Substitutions in an antibody Fv modelled against ribosomal protein uL29

The target is uL29, a small protein of the large ribosomal subunit, here from the bacterial candidate phyla. The site is a largely helical surface where charged and polar side chains lie alongside leucines and a tyrosine.

Target sequence: MKIKEQLQEFKQKAEKELLESLNQSYEELRRLRFQVRLGELKDVSVIKKQKRRIALILTVLREKINIQEAGGKDEKKTSR

Starting Fv: VH: EVQLQESGPSLVKPSQTLSLTCSVTGDSITDDQWSWIRKFPGNKLEYMGYIYDGGFTLYHPSLKSRISITRDTSKNQYYLQLNSVTTEDTATYYCASGPFEVWGAGTTVTVSS VL: DIVLTQSPATLSVTPGDSVSLSCRASQSVSNYLHWYQQKSHESPRLLIKYASERASGIPSRFSGSGSGTDFTLSINSVETEDFGMYFCQQDYGGLSTFGGGTKLEIK

In silico complex, binder last:
Amino acid sequence: MKIKEQLQEFKQKAEKELLESLNQSYEELRRLRFQVRLGELKDVSVIKKQKRRIALILTVLREKINIQEAGGKDEKKTSR
Amino acid sequence: EVQLQESGPSLVKPSQTLSLTCSVTGDSITDDQWSWIRKFPGNKLEYMGYIYDGGFTLYHPSLKSRISITRDTSKNQYYLQLNSVTTEDTATYYCASGPFEVWGAGTTVTVSS
Amino acid sequence: DIVLTQSPATLSVTPGDSVSLSCRASQSVSNYLHWYQQKSHESPRLLIKYASERASGIPSRFSGSGSGTDFTLSINSVETEDFGMYFCQQDYGGLSTFGGGTKLEIK
């Protein structure tokens, strides 16, 4: 899947869904990195793909929070 | 094997800033999420906040005005700063990798005159 | 905030008893509910993740069940090493919260 298409998918998700995806993506990255250390992972390109997935999620989250802060009222939050 | 250890003062006066360091060994702090949690004297646990790759942070709403979590990847450390403390901030402070995997041993901080 | 209510607050049992600890969420957390054990002077220890998956190295006498708002941690045949505090924790879509805990103590 192209980076542009993946970014658009994440932009359609609610903040809670993105945070769930982020947590699971970090858990998967930890698992893959452990497999590399044990010599059990043959295709290390999955590590790079997982890191890119995390970076895209974080980019979208930063954008959503910035928009909320710019348009927010007394109830807005500065980070999430 | 990932290990986390908290360090900092055990006594802080009211209105001062509490500063703690989490030192991480056995893995790099890049490519993971890191948290600060505290346990109050009544055994109540509270997540204070998270720091993610790229320095993105999420804080507990009640702490947002006075908390800061930062990191220094060259030292493999991340930090808690809690401004304007009161006796209500007396707790054991833990750092942890991810939301639930590896915890430090904890450091007890008392806020008292 | 999602509030997690644990019951009972204290559970007094004899070794060999089987027990169930309850955690109820104020709104659905799907299966993003985790259980921790904390003994005196120790850091919390992850027991169950995602409602029902035992963490690495956790004895099979520990099991978890539930989804949505009602969750249960079960300990089959309590051993003396099991006494301590038990916390549930939700990680559904953002800021994590913990329940108030259940103290498991010897009768």

All structures and effects here are computed, from comparisons of predicted interfaces, and none is measured. Numbering runs sequentially along each chain, and binder residues are labelled VH or VL. Each candidate is built on and compared with the template, meaning the best design so far.

VH E101D shortens a CDR-H3 glutamate that only grazes the target's Arg30. In simulations of the complex, the variant is predicted to bind far less favorably than the template. The model cannot place it reliably, so there are no new contacts to read. Since the charge is retained, reach or loop geometry may be what matters.

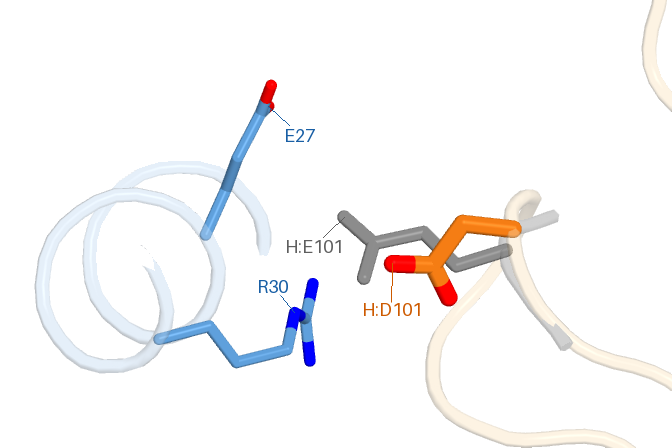
VH E101D near target Glu27 and Arg30, with the old side chain gray, the new one orange and target residues blue. These views use one predicted model apiece and draw its polar contacts as dashes; the text goes by what most predictions agree on, which may be fewer bonds.

VL Y32A removes a CDR-L1 ring that rests against the target's Gln24. Introduced into the binder, it gives a predicted affinity that is severely compromised. No dependable complex emerges, and alanine is probably too small to cover the same surface.

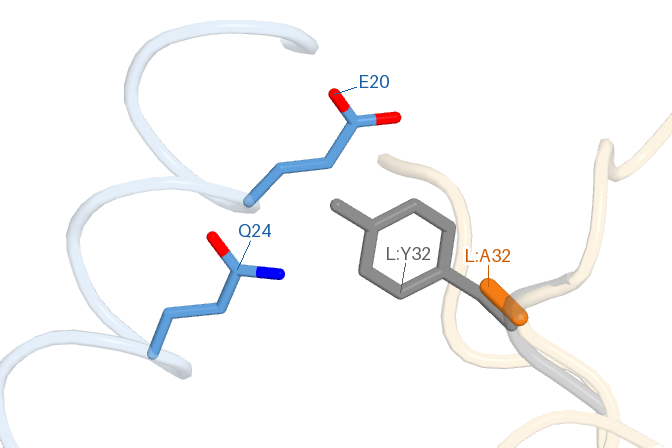
VL Y32A with target Glu20 and Gln24.

VH D53N neutralizes a CDR-H2 aspartate that has a backbone hydrogen bond with the target's Tyr26. Relative to the template, it greatly weakens the modelled association and leaves the binding geometry uncertain. Asparagine is nearly the same shape, so the loss may reflect the missing charge beside a basic surface.

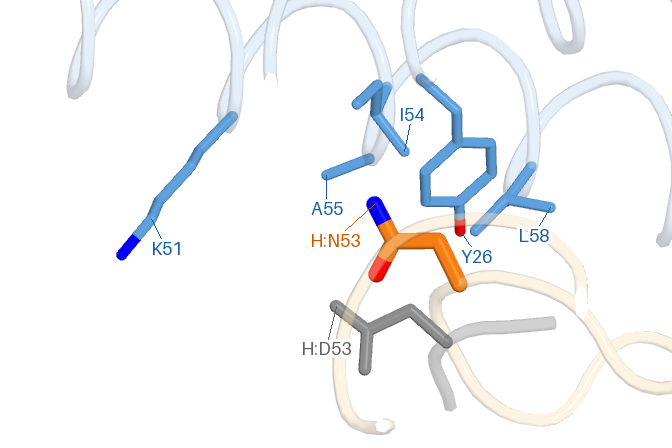
VH D53N with target Tyr26, Lys51 and Leu58.

VH F56D replaces a CDR-H2 phenylalanine nestled against the target's Leu58, Leu61, Arg62 and Ile65. Predicted binding deteriorates sharply, with no trustworthy placement. Aspartate could in principle pair with the arginine, but it is likely a poor fit for such a greasy patch.

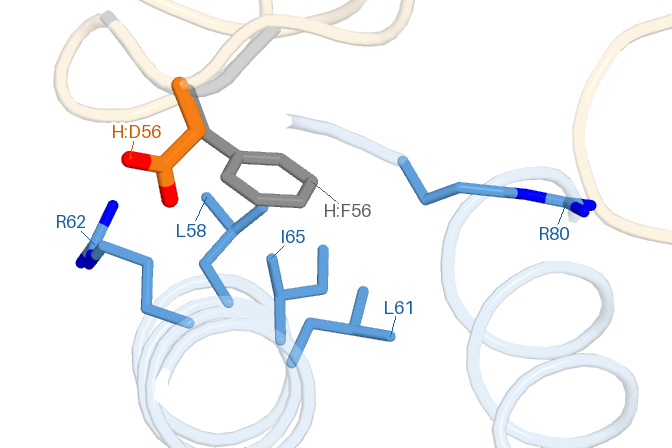
VH F56D with target Leu58, Leu61, Arg62 and Ile65.

VH P99W puts tryptophan in place of a CDR-H3 proline at the fringe of the target's Arg30. From the simulations, this variant is expected to bind much less favorably than the template. Its position is unresolved, though crowding by the large indole is a plausible cause.

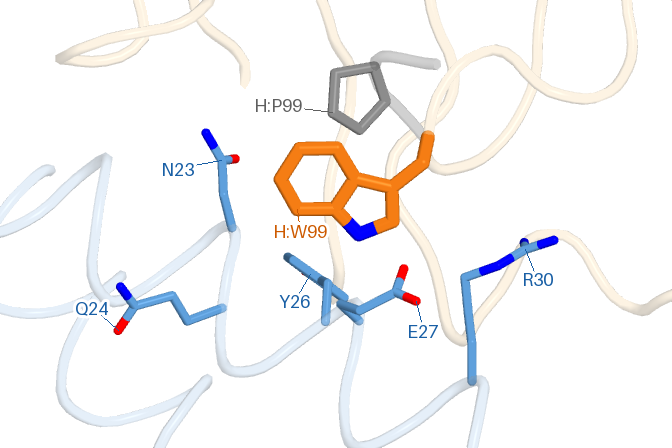
VH P99W with target Tyr26, Glu27 and Arg30.

VH Q33Y changes a CDR-H1 glutamine lying against the target's Tyr26. The resulting affinity is predicted to be heavily compromised, and the model settles on no convincing arrangement. A rigid ring may be harder to accommodate here than a flexible chain.

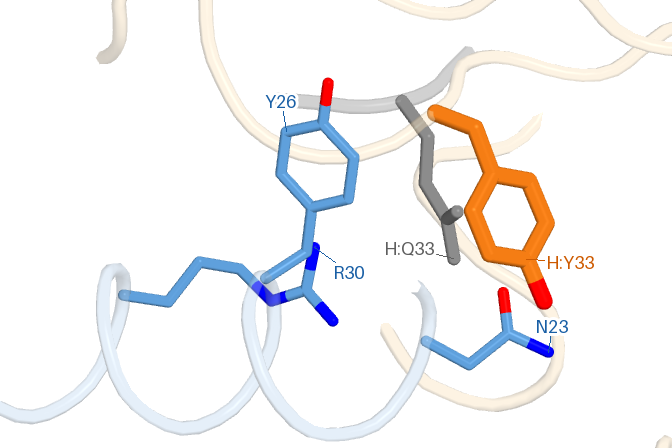
VH Q33Y with target Asn23, Tyr26 and Arg30.

VL G94D adds an acidic side chain to a CDR-L3 glycine that brushes the target's Leu19. It strongly weakens the computed association, and the docking becomes unreliable. The loop may need glycine's backbone freedom, or may lack room for a side chain.

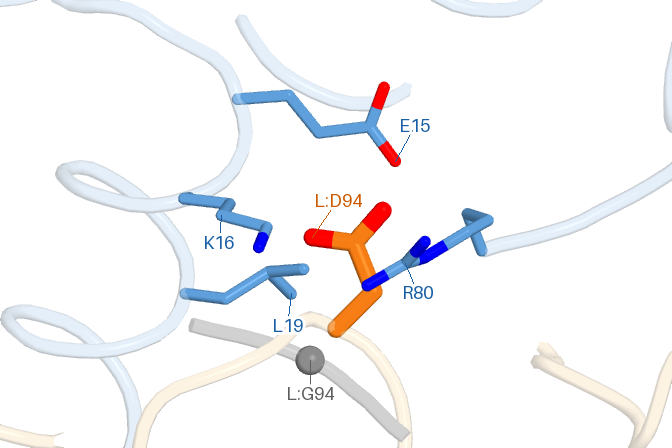
VL G94D with target Glu15, Lys16 and Leu19.

VL G93D makes the same change at the neighboring glycine, which lightly contacts the target's Leu19 and Glu20. Modelled binding deteriorates steeply, without a credible structure to inspect. A side chain may intrude here, and an acidic one could also repel Glu20.

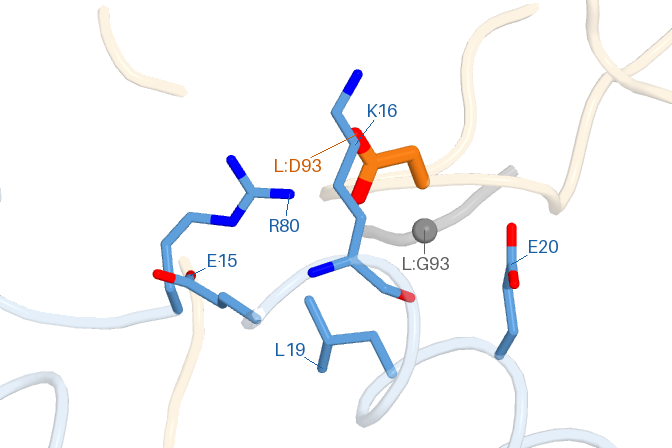
VL G93D with target Lys16, Leu19 and Glu20.

VH G98D places aspartate at a CDR-H3 glycine in marginal contact with the target's Arg30. The modelled variant binds far less favorably than the template and cannot be positioned with confidence. Any attraction to the arginine is perhaps outweighed by crowding or backbone strain.

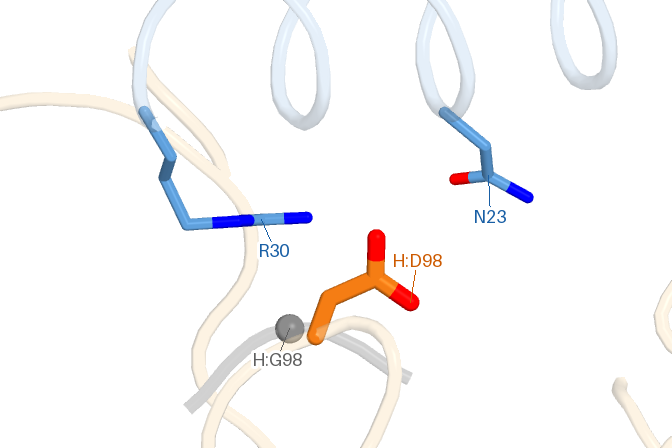
VH G98D with target Asn23 and Arg30.

VH L58F enlarges a CDR-H2 leucine that sits against the target's Leu19. Predicted affinity is badly compromised, and the complex is poorly defined. Both residues are hydrophobic, which suggests that this contact depends on size and shape as well.

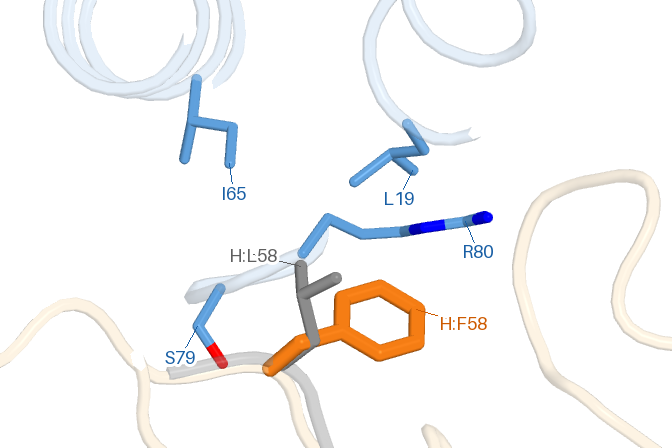
VH L58F with target Leu19 and Ile65.

VH P99S exchanges the proline skimming the target's Arg30 for serine. Relative to the template, it strengthens the modelled association. Serine still makes only a glancing contact with Arg30, so that contact does not explain the gain. A small residue free of proline's backbone constraint may let the loop settle better, whereas tryptophan may have been too bulky. The template now carries VH P99S.

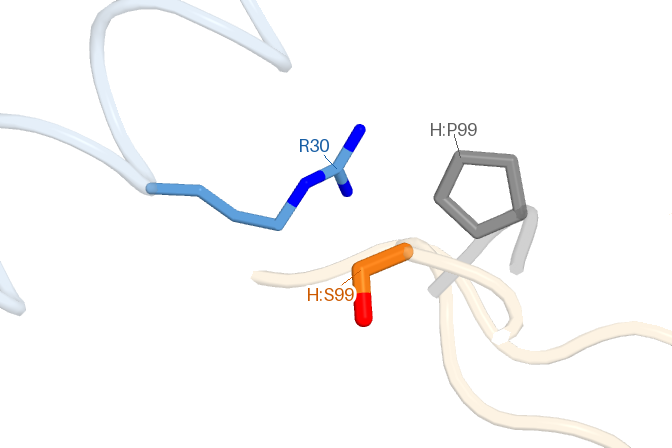
VH P99S with target Arg30.

VH Y52F removes the hydroxyl from a CDR-H2 tyrosine that, in this template, leans on the target's Tyr26, Ile54 and Leu58. Predicted binding deteriorates drastically, and no reliable arrangement is found. The ring remains, so the hydroxyl seems to matter, although the contacts do not show why.

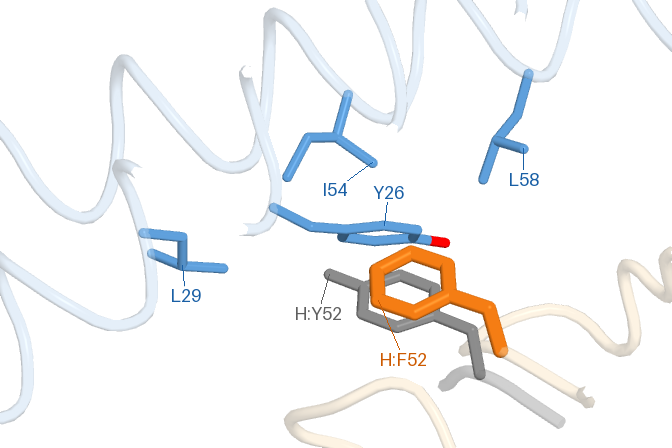
VH Y52F with target Tyr26, Ile54 and Leu58.

VL G94N puts a neutral amide at a glycine whose backbone now hydrogen bonds to the target's Asn23. In simulations, the variant is predicted to bind much less favorably, and its placement is doubtful. With aspartate and asparagine faring alike, the loss of glycine is a likelier cause than charge.

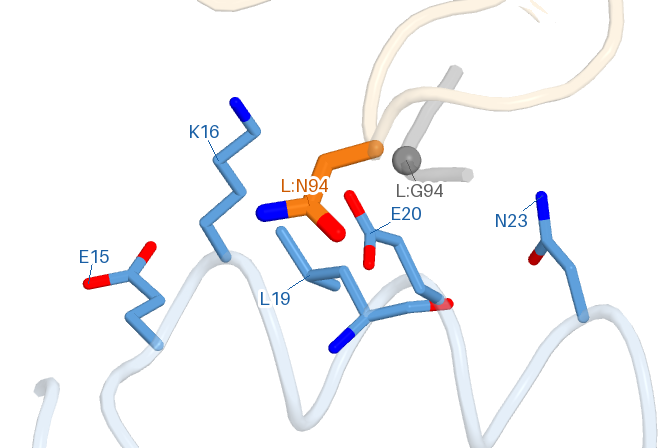
VL G94N with target Leu19, Glu20 and Asn23.

VH D32F replaces a CDR-H1 aspartate that lies against the target's Arg30 and forms a salt bridge with it. Computed affinity is severely compromised. The binder shifts, the phenylalanine meets the target's Leu29 and Arg33, and VH Asp31 loses its contact with the target's Lys51. The new nonpolar contacts apparently cannot repay the loss of the ion pair and the original seating.

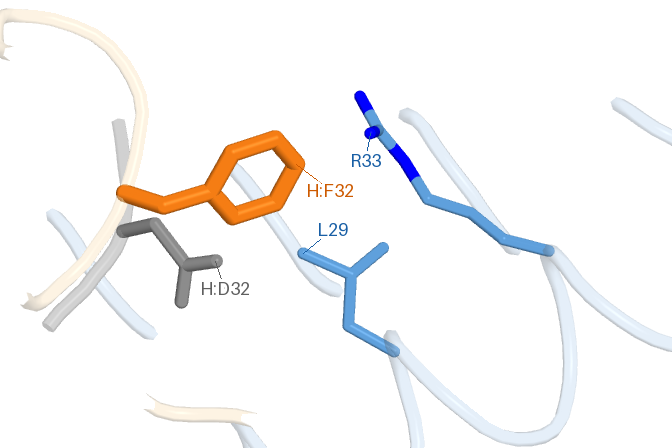
VH D32F with target Leu29 and Arg33.

VL Y50L swaps out a CDR-L2 tyrosine that both rests on the target's Glu27 and hydrogen bonds to it. This greatly weakens the predicted association and yields no dependable structure. Leucine offers neither a flat ring nor a side-chain donor for the carboxylate, which probably accounts for the loss.

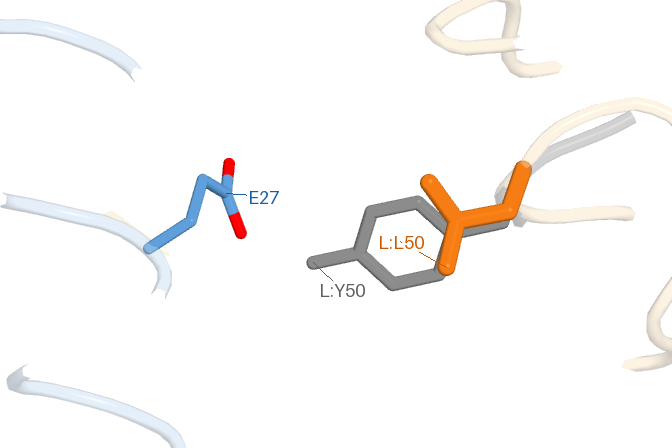
VL Y50L with target Glu27.

VL G93F adds a ring at the glycine that now lightly touches the target's Leu19, Glu20 and Asn23. Relative to the template, modelled binding deteriorates. The phenylalanine does lie against the target's Lys16, Leu19 and Glu20, but VH Leu58 loses its hold on Leu19. The ring seems to displace an existing contact, consistent with there being little spare room for aspartate either.

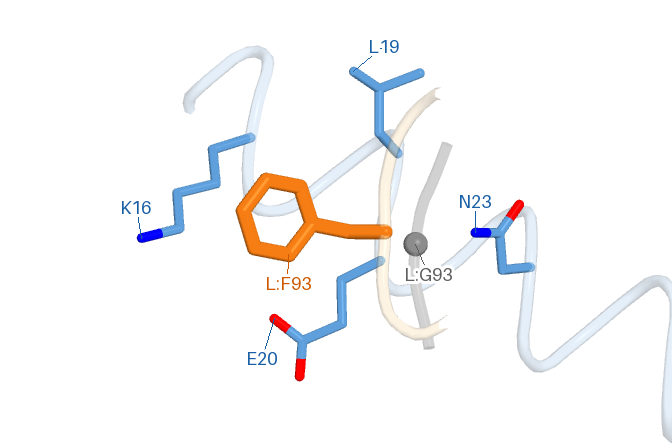
VL G93F with target Lys16, Leu19 and Glu20.

VH Q33R replaces the glutamine that rests on the target's Tyr26 and, in this template, hydrogen bonds to its Arg30. In simulations, the variant is predicted to bind more favorably than the template. The new arginine sits close to Arg30, a like-charge pairing that would normally be costly, while VH Ser99 gains fuller contact with Arg30. That tighter fit may be the benefit, with a flexible arginine adapting where tyrosine could not and nearby VH Asp32 tempering the repulsion. The contacts explain this only partly. The substitution is carried forward.

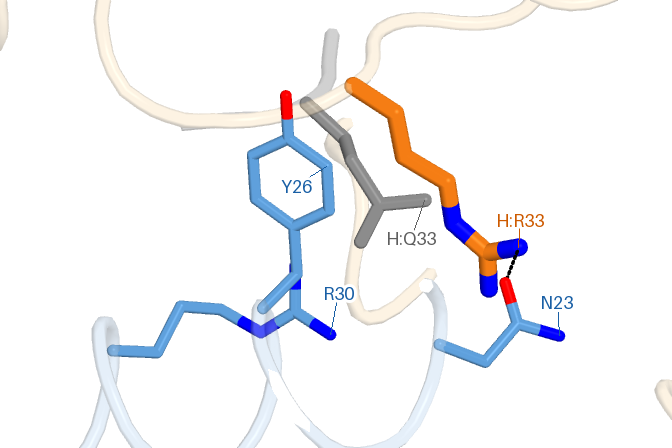
VH Q33R with target Asn23, Tyr26 and Arg30.

The best design overall is VH Q33R+P99S. It is predicted to bind far more favorably than the starting Fv, though confidence in its modelled interface is only moderate.

Final Fv: VH: EVQLQESGPSLVKPSQTLSLTCSVTGDSITDDRWSWIRKFPGNKLEYMGYIYDGGFTLYHPSLKSRISITRDTSKNQYYLQLNSVTTEDTATYYCASGSFEVWGAGTTVTVSS VL: DIVLTQSPATLSVTPGDSVSLSCRASQSVSNYLHWYQQKSHESPRLLIKYASERASGIPSRFSGSGSGTDFTLSINSVETEDFGMYFCQQDYGGLSTFGGGTKLEIK

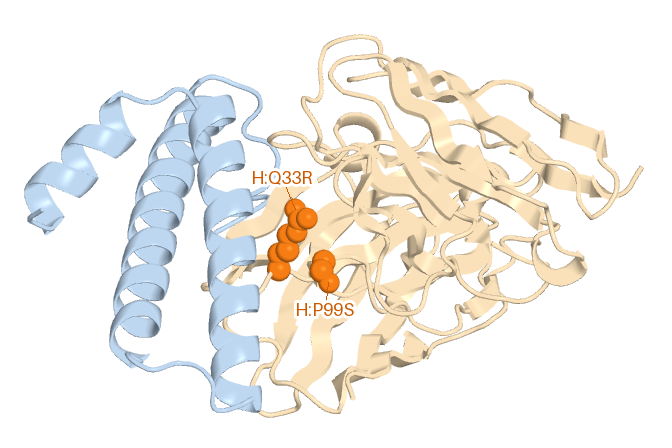
The final complex, with the target pale blue, the binder pale orange and the side chains of VH Q33R+P99S as orange spheres.

For this target, the predictions favor an acidic CDR-H1 facing the basic residues: VH Asp32 pairs with the target's Arg30, VH Asp27 with Arg33 and VH Asp31 with Lys51, though only Asp32 is tested by substitution. They favor well-fitted hydrophobic groups in CDR-H2, with VH Tyr52 on the target's Tyr26 and Leu58, VH Phe56 on that same leucine, and VH Leu58 on the target's Leu19. The target's Glu27 and Glu20 take hydrogen bonds from VL Tyr50 and the untested VL Tyr92. Near the target's Arg30, the preference is for a small serine at VH 99 and, at least alongside that serine, arginine at VH 33.

The predictions argue against adding side chains at VL Gly93, VL Gly94 or VH Gly98, putting large rings at VH 33, 58 or 99, trimming VL Tyr32, or placing an acid in the hydrophobic patch. Even the conservative VH E101D, D53N and Y52F are disfavored. Most of these variants give no reliable structure, so the case for keeping the original residues is firmer than any explanation of why.